Q: What is the target, and where does the binder sit on it?

A: It is a response regulator transcription factor from Microbacteriaceae, possibly just one domain of it. The binder is a nanobody, modelled against a largely helical surface.

Q: Here is the target sequence: LIATAAPHLGGRQTDDAERALADLTAREREIFQLIGQGRTNGEIAAALHLSDSTVKAHVGRVLSKLELRNRVDAVIRAYELGVVGH

And here is the starting nanobody: QVQLVETGGGLVQAGGSLRLSCAASGRPLSRYPMAWFRQAPGTEREFVALILRGGGTLYADSVKGRFVISRDNDKNMAYLQMNSLKSEDTAIYYCGAPRLNPRLRRPGREISYYWGQGTQVTVSS

The two are predicted to dock like this:
């Protein structure tokens, strides 16, 4: 498994937010950011050159790792964590 | 302090349409996401639609293609256009404004919302 750099996401993050984001793989972080931008699974699949089923699995892992009940909570959490700007 | 008031509910035949409105005060909707949820008796409140600050939208699978969320920032209103209504759409509909916590003092906590009192939608078969 070759990891690309584990990037420090831009924006302002607390220690707890940074710890939660640290558990995400690079691909999961990309998906989380796209979720926060309001992208559908199909749009994410196209952007990342993944199948719809693969995106759905990644979304589920993101939700699990961030302790979120559903996709809409993931969108709101992305706003709170500062990964979607403003 | 955010106050939300839903209007536009009522009785409609299956296949019909309704438009719900949510009047907000206490915060400018242009700067925040807004959501619609619904709750039928004996069930949990479920997500229906979300509109983001930049205009992006997210829908529950059960309503995709039939419902359209929108807002009018000048009037500080959010809307839910409901088309092709089915009996399973019968519920109390709530608009919700997320209570964003920019400091994340308690990370991992469930997302909380300001809610209106809801408006009843009844779809007869």
């Amino acid at each position: 498994l070759i990891a690309t750099a584990a990037p420090h996401l831009g924006g302002r993050q607390t220690d707890d937010a940074e710890r939660a984001l640290a558990d995400l793989t690079a691909r999961e972080r990309e998906i989380f950011q796209l979720i926060g931008q309001g992208r559908t699974n199909g749009e994410i699949a196209a952007a990342l050159h993944l199948s719809d089923s693969t995106v759905k699995a990644h979304v589920g892992r993101v939700l699990s790792k961030l302790e979120l009940r559903n996709r809409v909570d993931a969108v709101i959490r992305a706003y709170e964590l500062g990964v979607v700007g403003h | 302090q955010v106050q939300l008031v839903e209007t536009g509910g009522g009785l409609v035949q299956a296949g019909g349409s309704l438009r719900l409105s949510c009047a907000a005060s206490g915060r400018p909707l242009s700067r925040y996401p807004m959501a619609w949820f619904r709750q039928a008796p004996g069930t949990e409140r479920e997500f229906v639609a979300l509109i983001l600050r930049g205009g992006g939208t997210l829908y529950a699978d059960s309503v995709k293609g039939r419902f359209v969320i929108s807002r009018d920032n000048d009037k500080n209103m959010a809307y839910l256009q409901m088309n092709s209504l089915k009996s399973e759409d019968t519920a109390i509909y709530y608009c919700g404004a997320p209570r964003l916590n920019p400091r994340l003092r308690r990370p991992g906590r469930e997302i909380s919302y300001y809610w209106g009192q809801g408006t009843q939608v009844t779809v007869s078969s």

What holds them together?

A: Structures and binding outcomes here all come from computed predictions of the interface, not from measurement. Numbering runs sequentially along each chain, with no antibody scheme. The nanobody's P33, F47, L50, L52, P98 and I111 cover a hydrophobic patch formed by the target's V72, V75, I76 and Y79. Around it, binder R53 and N101 make backbone hydrogen bonds to target Y79 and E80, and binder E110 forms a salt bridge with target R69. Each trial is compared with the parent, meaning the best design so far.

Q: The first trial is P107L, in CDR3. Is it a gain-of-affinity substitution?

A: Yes, predicted affinity improves. The proline has no lasting contact with the target, whereas leucine lies against target D16, A17, A20, L66 and E67. Binder R109 also gains a salt bridge with target E80, though it comes close to the like-charged R77. The leucine probably helps by covering nonpolar surface that was going unused. P107L is carried forward.

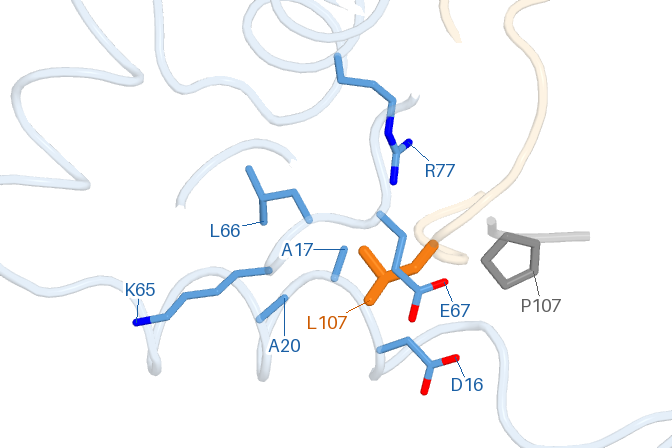
P107L near target D16, A20, L66 and E67, with the old side chain gray, the new one orange and target residues blue. Each close-up shows one of several predicted models, with close polar atoms joined by dashes; some don't hold up in repeat predictions, and the text doesn't count them.

Q: Explain what R106Q, next door, does to binding.

A: It is predicted to impair binding. Neither side chain keeps hold of the target, but the pose shifts. Among other changes, binder P33 leaves target Y79, and L107 trades target D16 for E80. The effect seems indirect, perhaps arising from the shape of the loop.

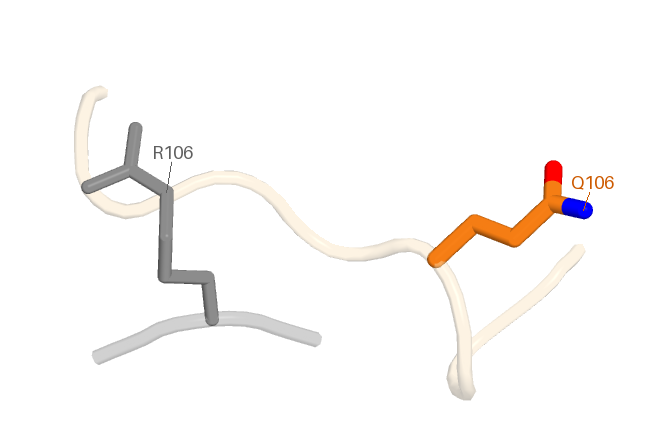
R106Q, with the old binder laid onto the new pose and no target residue near enough to draw.

Q: Would R105K hurt how the binder sticks?

A: Yes, it's predicted to hurt. This CDR3 arginine rests against target T14, while lysine finds no stable partner, although binder L104 picks up target L81. Keeping the positive charge is apparently not enough.

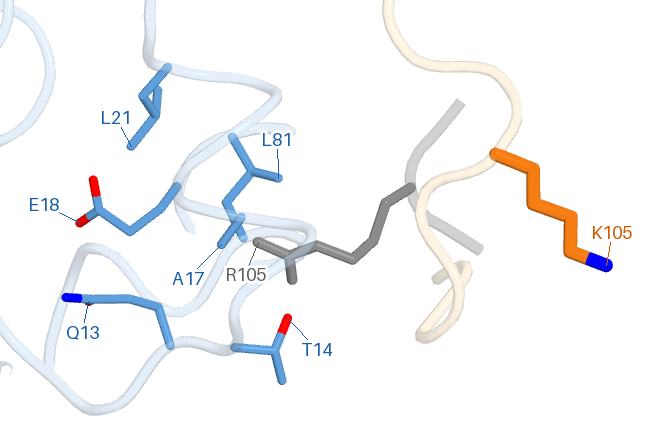
R105K, with target Q13, T14, A17 and L81.

Q: Does reversing that charge with R105E raise affinity?

A: No, it reduces predicted affinity. Glutamate also loses target T14, and binder L50 and L107 come away from target I76 and D16, respectively. Since either charge fares worse here, lost contact is a likelier cause than charge alone.

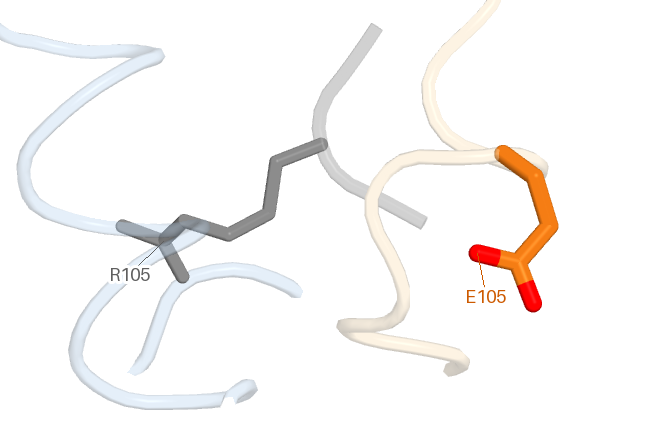
R105E, with the old binder laid onto the new pose and no target residue within drawing range.

Q: What does R106H do to binding?

A: It weakens binding in the model. Histidine makes no persistent target contact either. Binder L104 gains contacts, but L52, L58 and L107 lose target Q37, V72 and D16, respectively. As with glutamine, the cost seems to arise elsewhere, so the parent keeps R106.

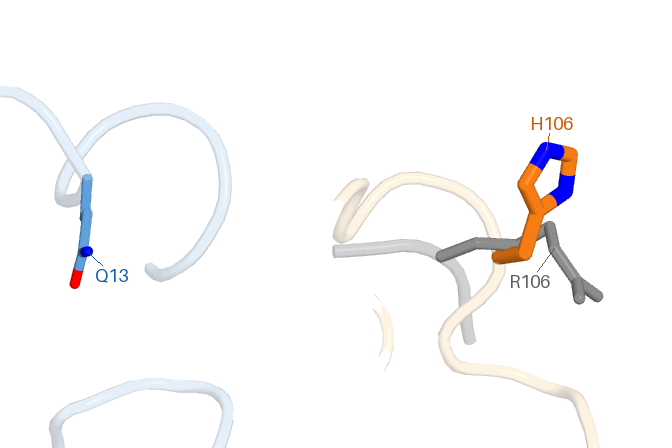
R106H, with target Q13.

Q: Would L52N, in CDR2, hurt?

A: Yes, it's predicted to hurt badly. Leucine sits against target Q37, V75 and Y79, and with asparagine the complex can no longer be placed reliably. The two side chains are similar in size, which suggests that a polar amide is poorly suited to this edge of the hydrophobic patch.

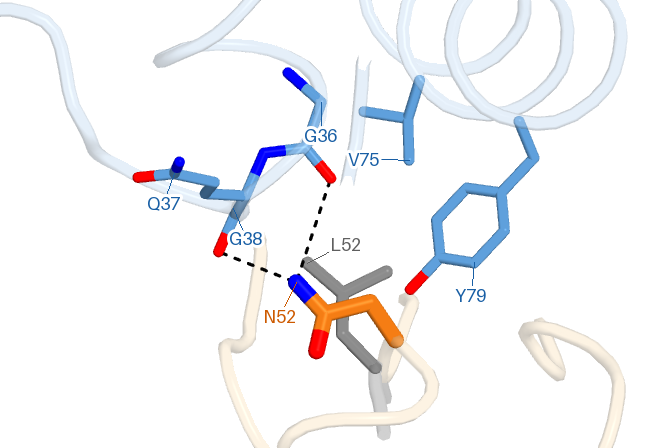
L52N, with target Q37, V75 and Y79.

Q: Is Y113F, in CDR3, a gain in affinity?

A: No, computed affinity drops. Both rings only graze target V72 and I76. Binder L104 gains target L81, while L50 loses I76 and L107 loses D16. The local contacts don't explain why removing the hydroxyl matters.

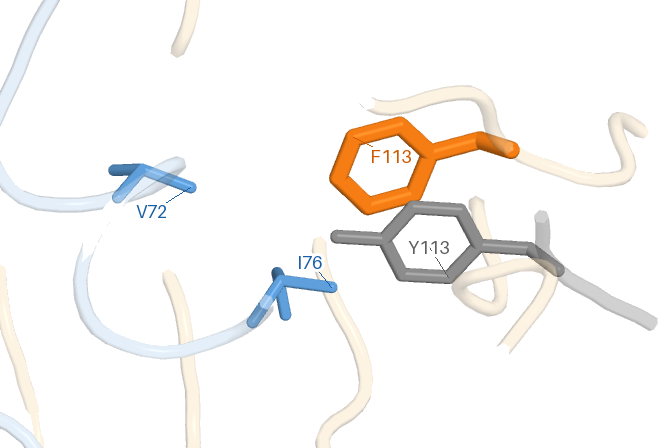
Y113F, with target V72 and I76.

Q: Explain the effect of G54A, in CDR2.

A: It leaves predicted binding about the same. Glycine and alanine both just brush target Y79, so the added methyl seems to have little to grip or disturb. The parent keeps glycine.

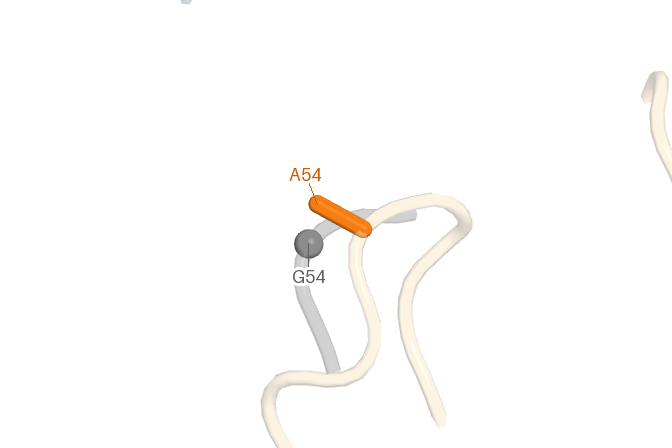
G54A, with no target residue close enough to show.

Q: Would E110A, in CDR3, loosen the binder's hold?

A: Yes, that is the prediction. In this parent the glutamate is only in marginal contact with target R69, and alanine just skims target R77 instead. Binder L52 also loses target Q37, and L107 loses E67. Even a loosely paired negative charge may help steady the loop beside an arginine.

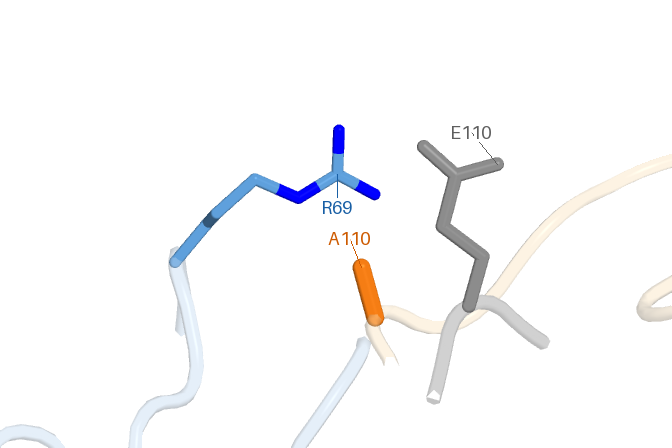
E110A, with target R69.

Q: Does the neighboring edit I111A improve affinity?

A: No, predicted affinity falls sharply. Isoleucine presses against target D73 and I76, and the alanine variant yields no dependable binding arrangement. A lone methyl presumably cannot fill that space, which points to I111 as an anchor.

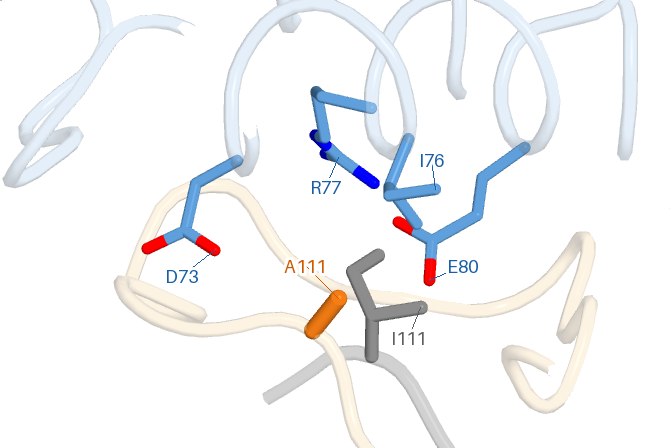
I111A, with target D73, I76, R77 and E80.

Q: Back in CDR2, what does L52V do to binding?

A: It is predicted to enhance binding. Valine keeps target Q37 and Y79 but gives up V75, and binder L50 loses target I76. Those losses don't explain a gain, though a compact, branched side chain may sit more comfortably here. Together with the asparagine result, this suggests that nonpolar character matters more than reach. L52V joins P107L in the parent.

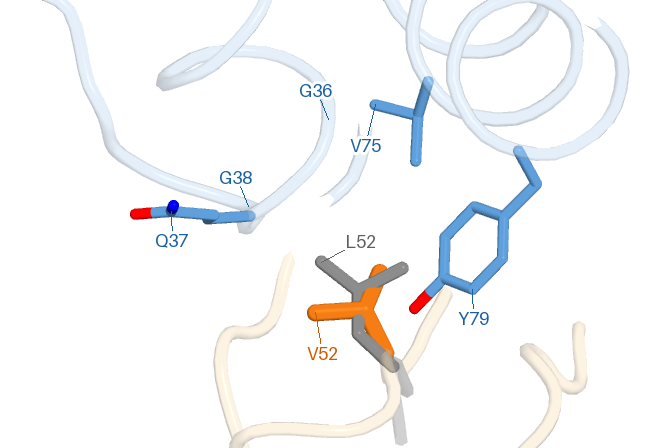
L52V, with target Q37, V75 and Y79.

Q: Would R99F, in CDR3, hurt?

A: Yes, the predicted loss is large. Arginine only grazes target E80, and phenylalanine makes no lasting contact. The binder shifts, with P33 losing target I76 and Y79, and R53 losing its backbone hydrogen bond to Y79. R99 may help hold the loop in a shape that seats the rest of the interface.

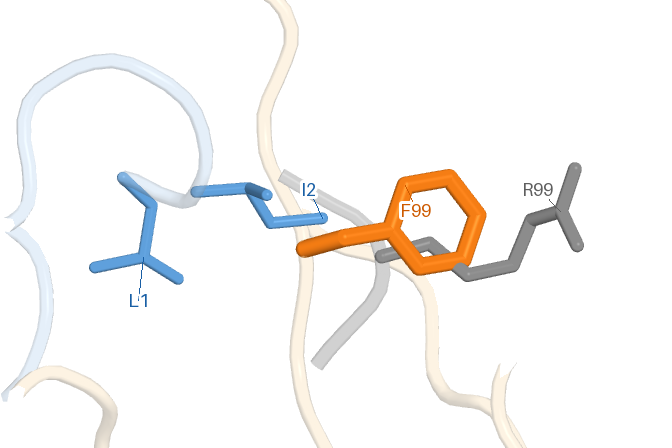
R99F, with the old binder laid onto the new pose and target L1 and I2 drawn.

Q: Is R105M a gain-of-affinity substitution?

A: No, predicted affinity is essentially unchanged. In this parent, arginine lightly touches target Q13, T14 and D16, while methionine settles against target R77, E80 and L81. Unlike lysine and glutamate, it finds replacement contacts, which may be why it breaks even. R105 stays.

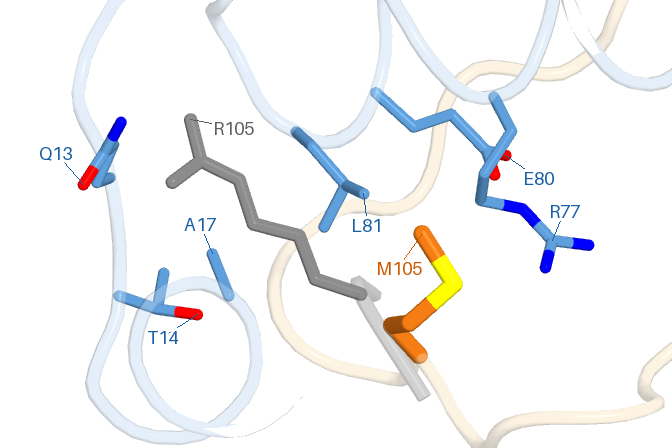
R105M, with target Q13, T14, R77, E80 and L81.

Q: Explain what L107I does to binding.

A: It makes no real difference in the model. Isoleucine covers the same target D16, A20, L66 and E67, and adds a backbone hydrogen bond to target R77 with no clear benefit. Either branched hydrophobic side chain seems to serve, and the parent keeps leucine.

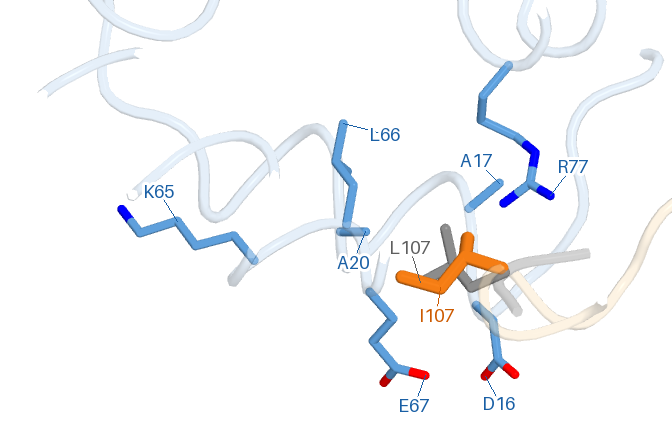
L107I, with target D16, A20, L66, E67 and R77.

Q: Would R53S, in CDR2, hurt how the binder sticks?

A: No, it's predicted to help, actually. Arginine lies against target Y79, makes a backbone hydrogen bond to it, and reaches the backbone of target V84. Serine gives up V84 but keeps both interactions with Y79 and adds a further hydrogen bond to it. A short polar side chain bonding nearby is plausibly worth more than a long, flexible one reaching outward. R53S is carried forward.

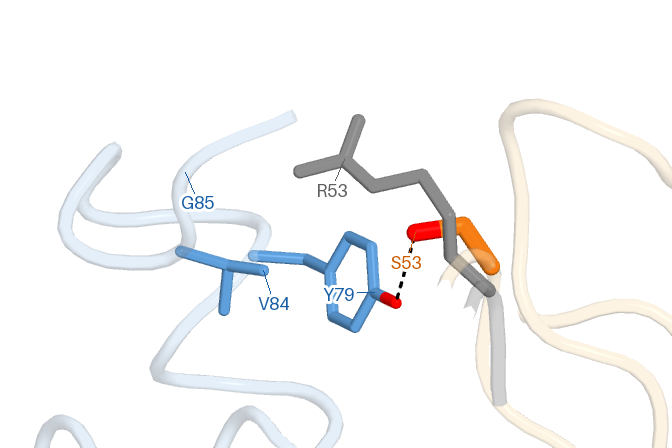
R53S, with target Y79, V84 and G85.

Q: Does P33L, in CDR1, raise affinity?

A: No, it lowers predicted affinity. Leucine keeps proline's contacts with target I76 and Y79 and adds V75, while binder Y113 gains I76. However, binder L50 moves from target V75 to V72. The larger side chain may crowd an already fitted patch, or proline's rigidity may matter. P33 stays.

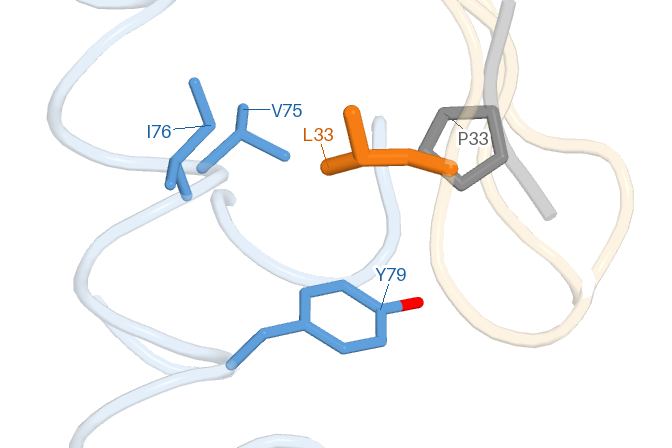
P33L, with target V75, I76 and Y79.

Q: Which design comes out best overall?

A: The one carrying L52V/R53S/P107L, which is predicted to bind far better than the start, with a confidently modelled interface.

Its sequence is: QVQLVETGGGLVQAGGSLRLSCAASGRPLSRYPMAWFRQAPGTEREFVALIVSGGGTLYADSVKGRFVISRDNDKNMAYLQMNSLKSEDTAIYYCGAPRLNPRLRRLGREISYYWGQGTQVTVSS

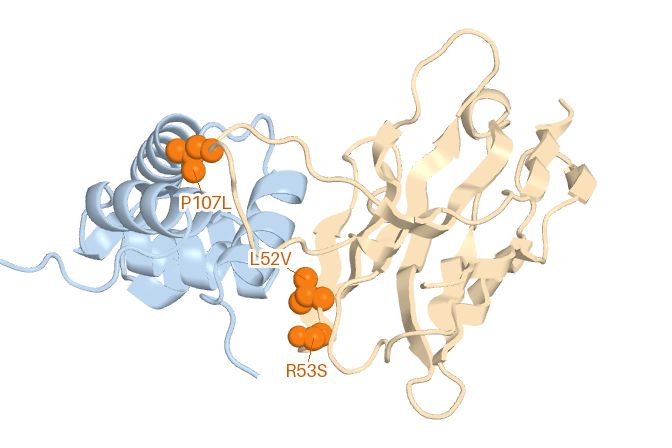
The whole final complex, with the target pale blue, the binder pale orange and the side chains that differ from the start as orange spheres.

Q: What does this target want from a binder?

A: The predictions favor close nonpolar cover over the target's V72, V75, I76 and Y79, supplied by binder P33, F47, L50, V52, P98, L100 and I111. Of the residues tried, they prefer proline at binder position 33, compact valine at 52 and full-sized isoleucine at 111. They also favor leucine or isoleucine at 107, reaching target A20 and L66.

Around that core, they favor serine at binder position 53 to hydrogen bond with target Y79, and glutamate at 110 to pair with target R69. The best design also holds target E80 through a backbone hydrogen bond from N101 and a salt bridge from R109, though neither position is varied.

The predictions argue against a polar amide at binder position 52, extra bulk at 33, trimming 110 or 111 to alanine, and lysine or glutamate at 105. They also favor keeping binder R99, R106 and Y113, where every replacement tried weakens modelled binding even though these residues have little or no direct contact with the target.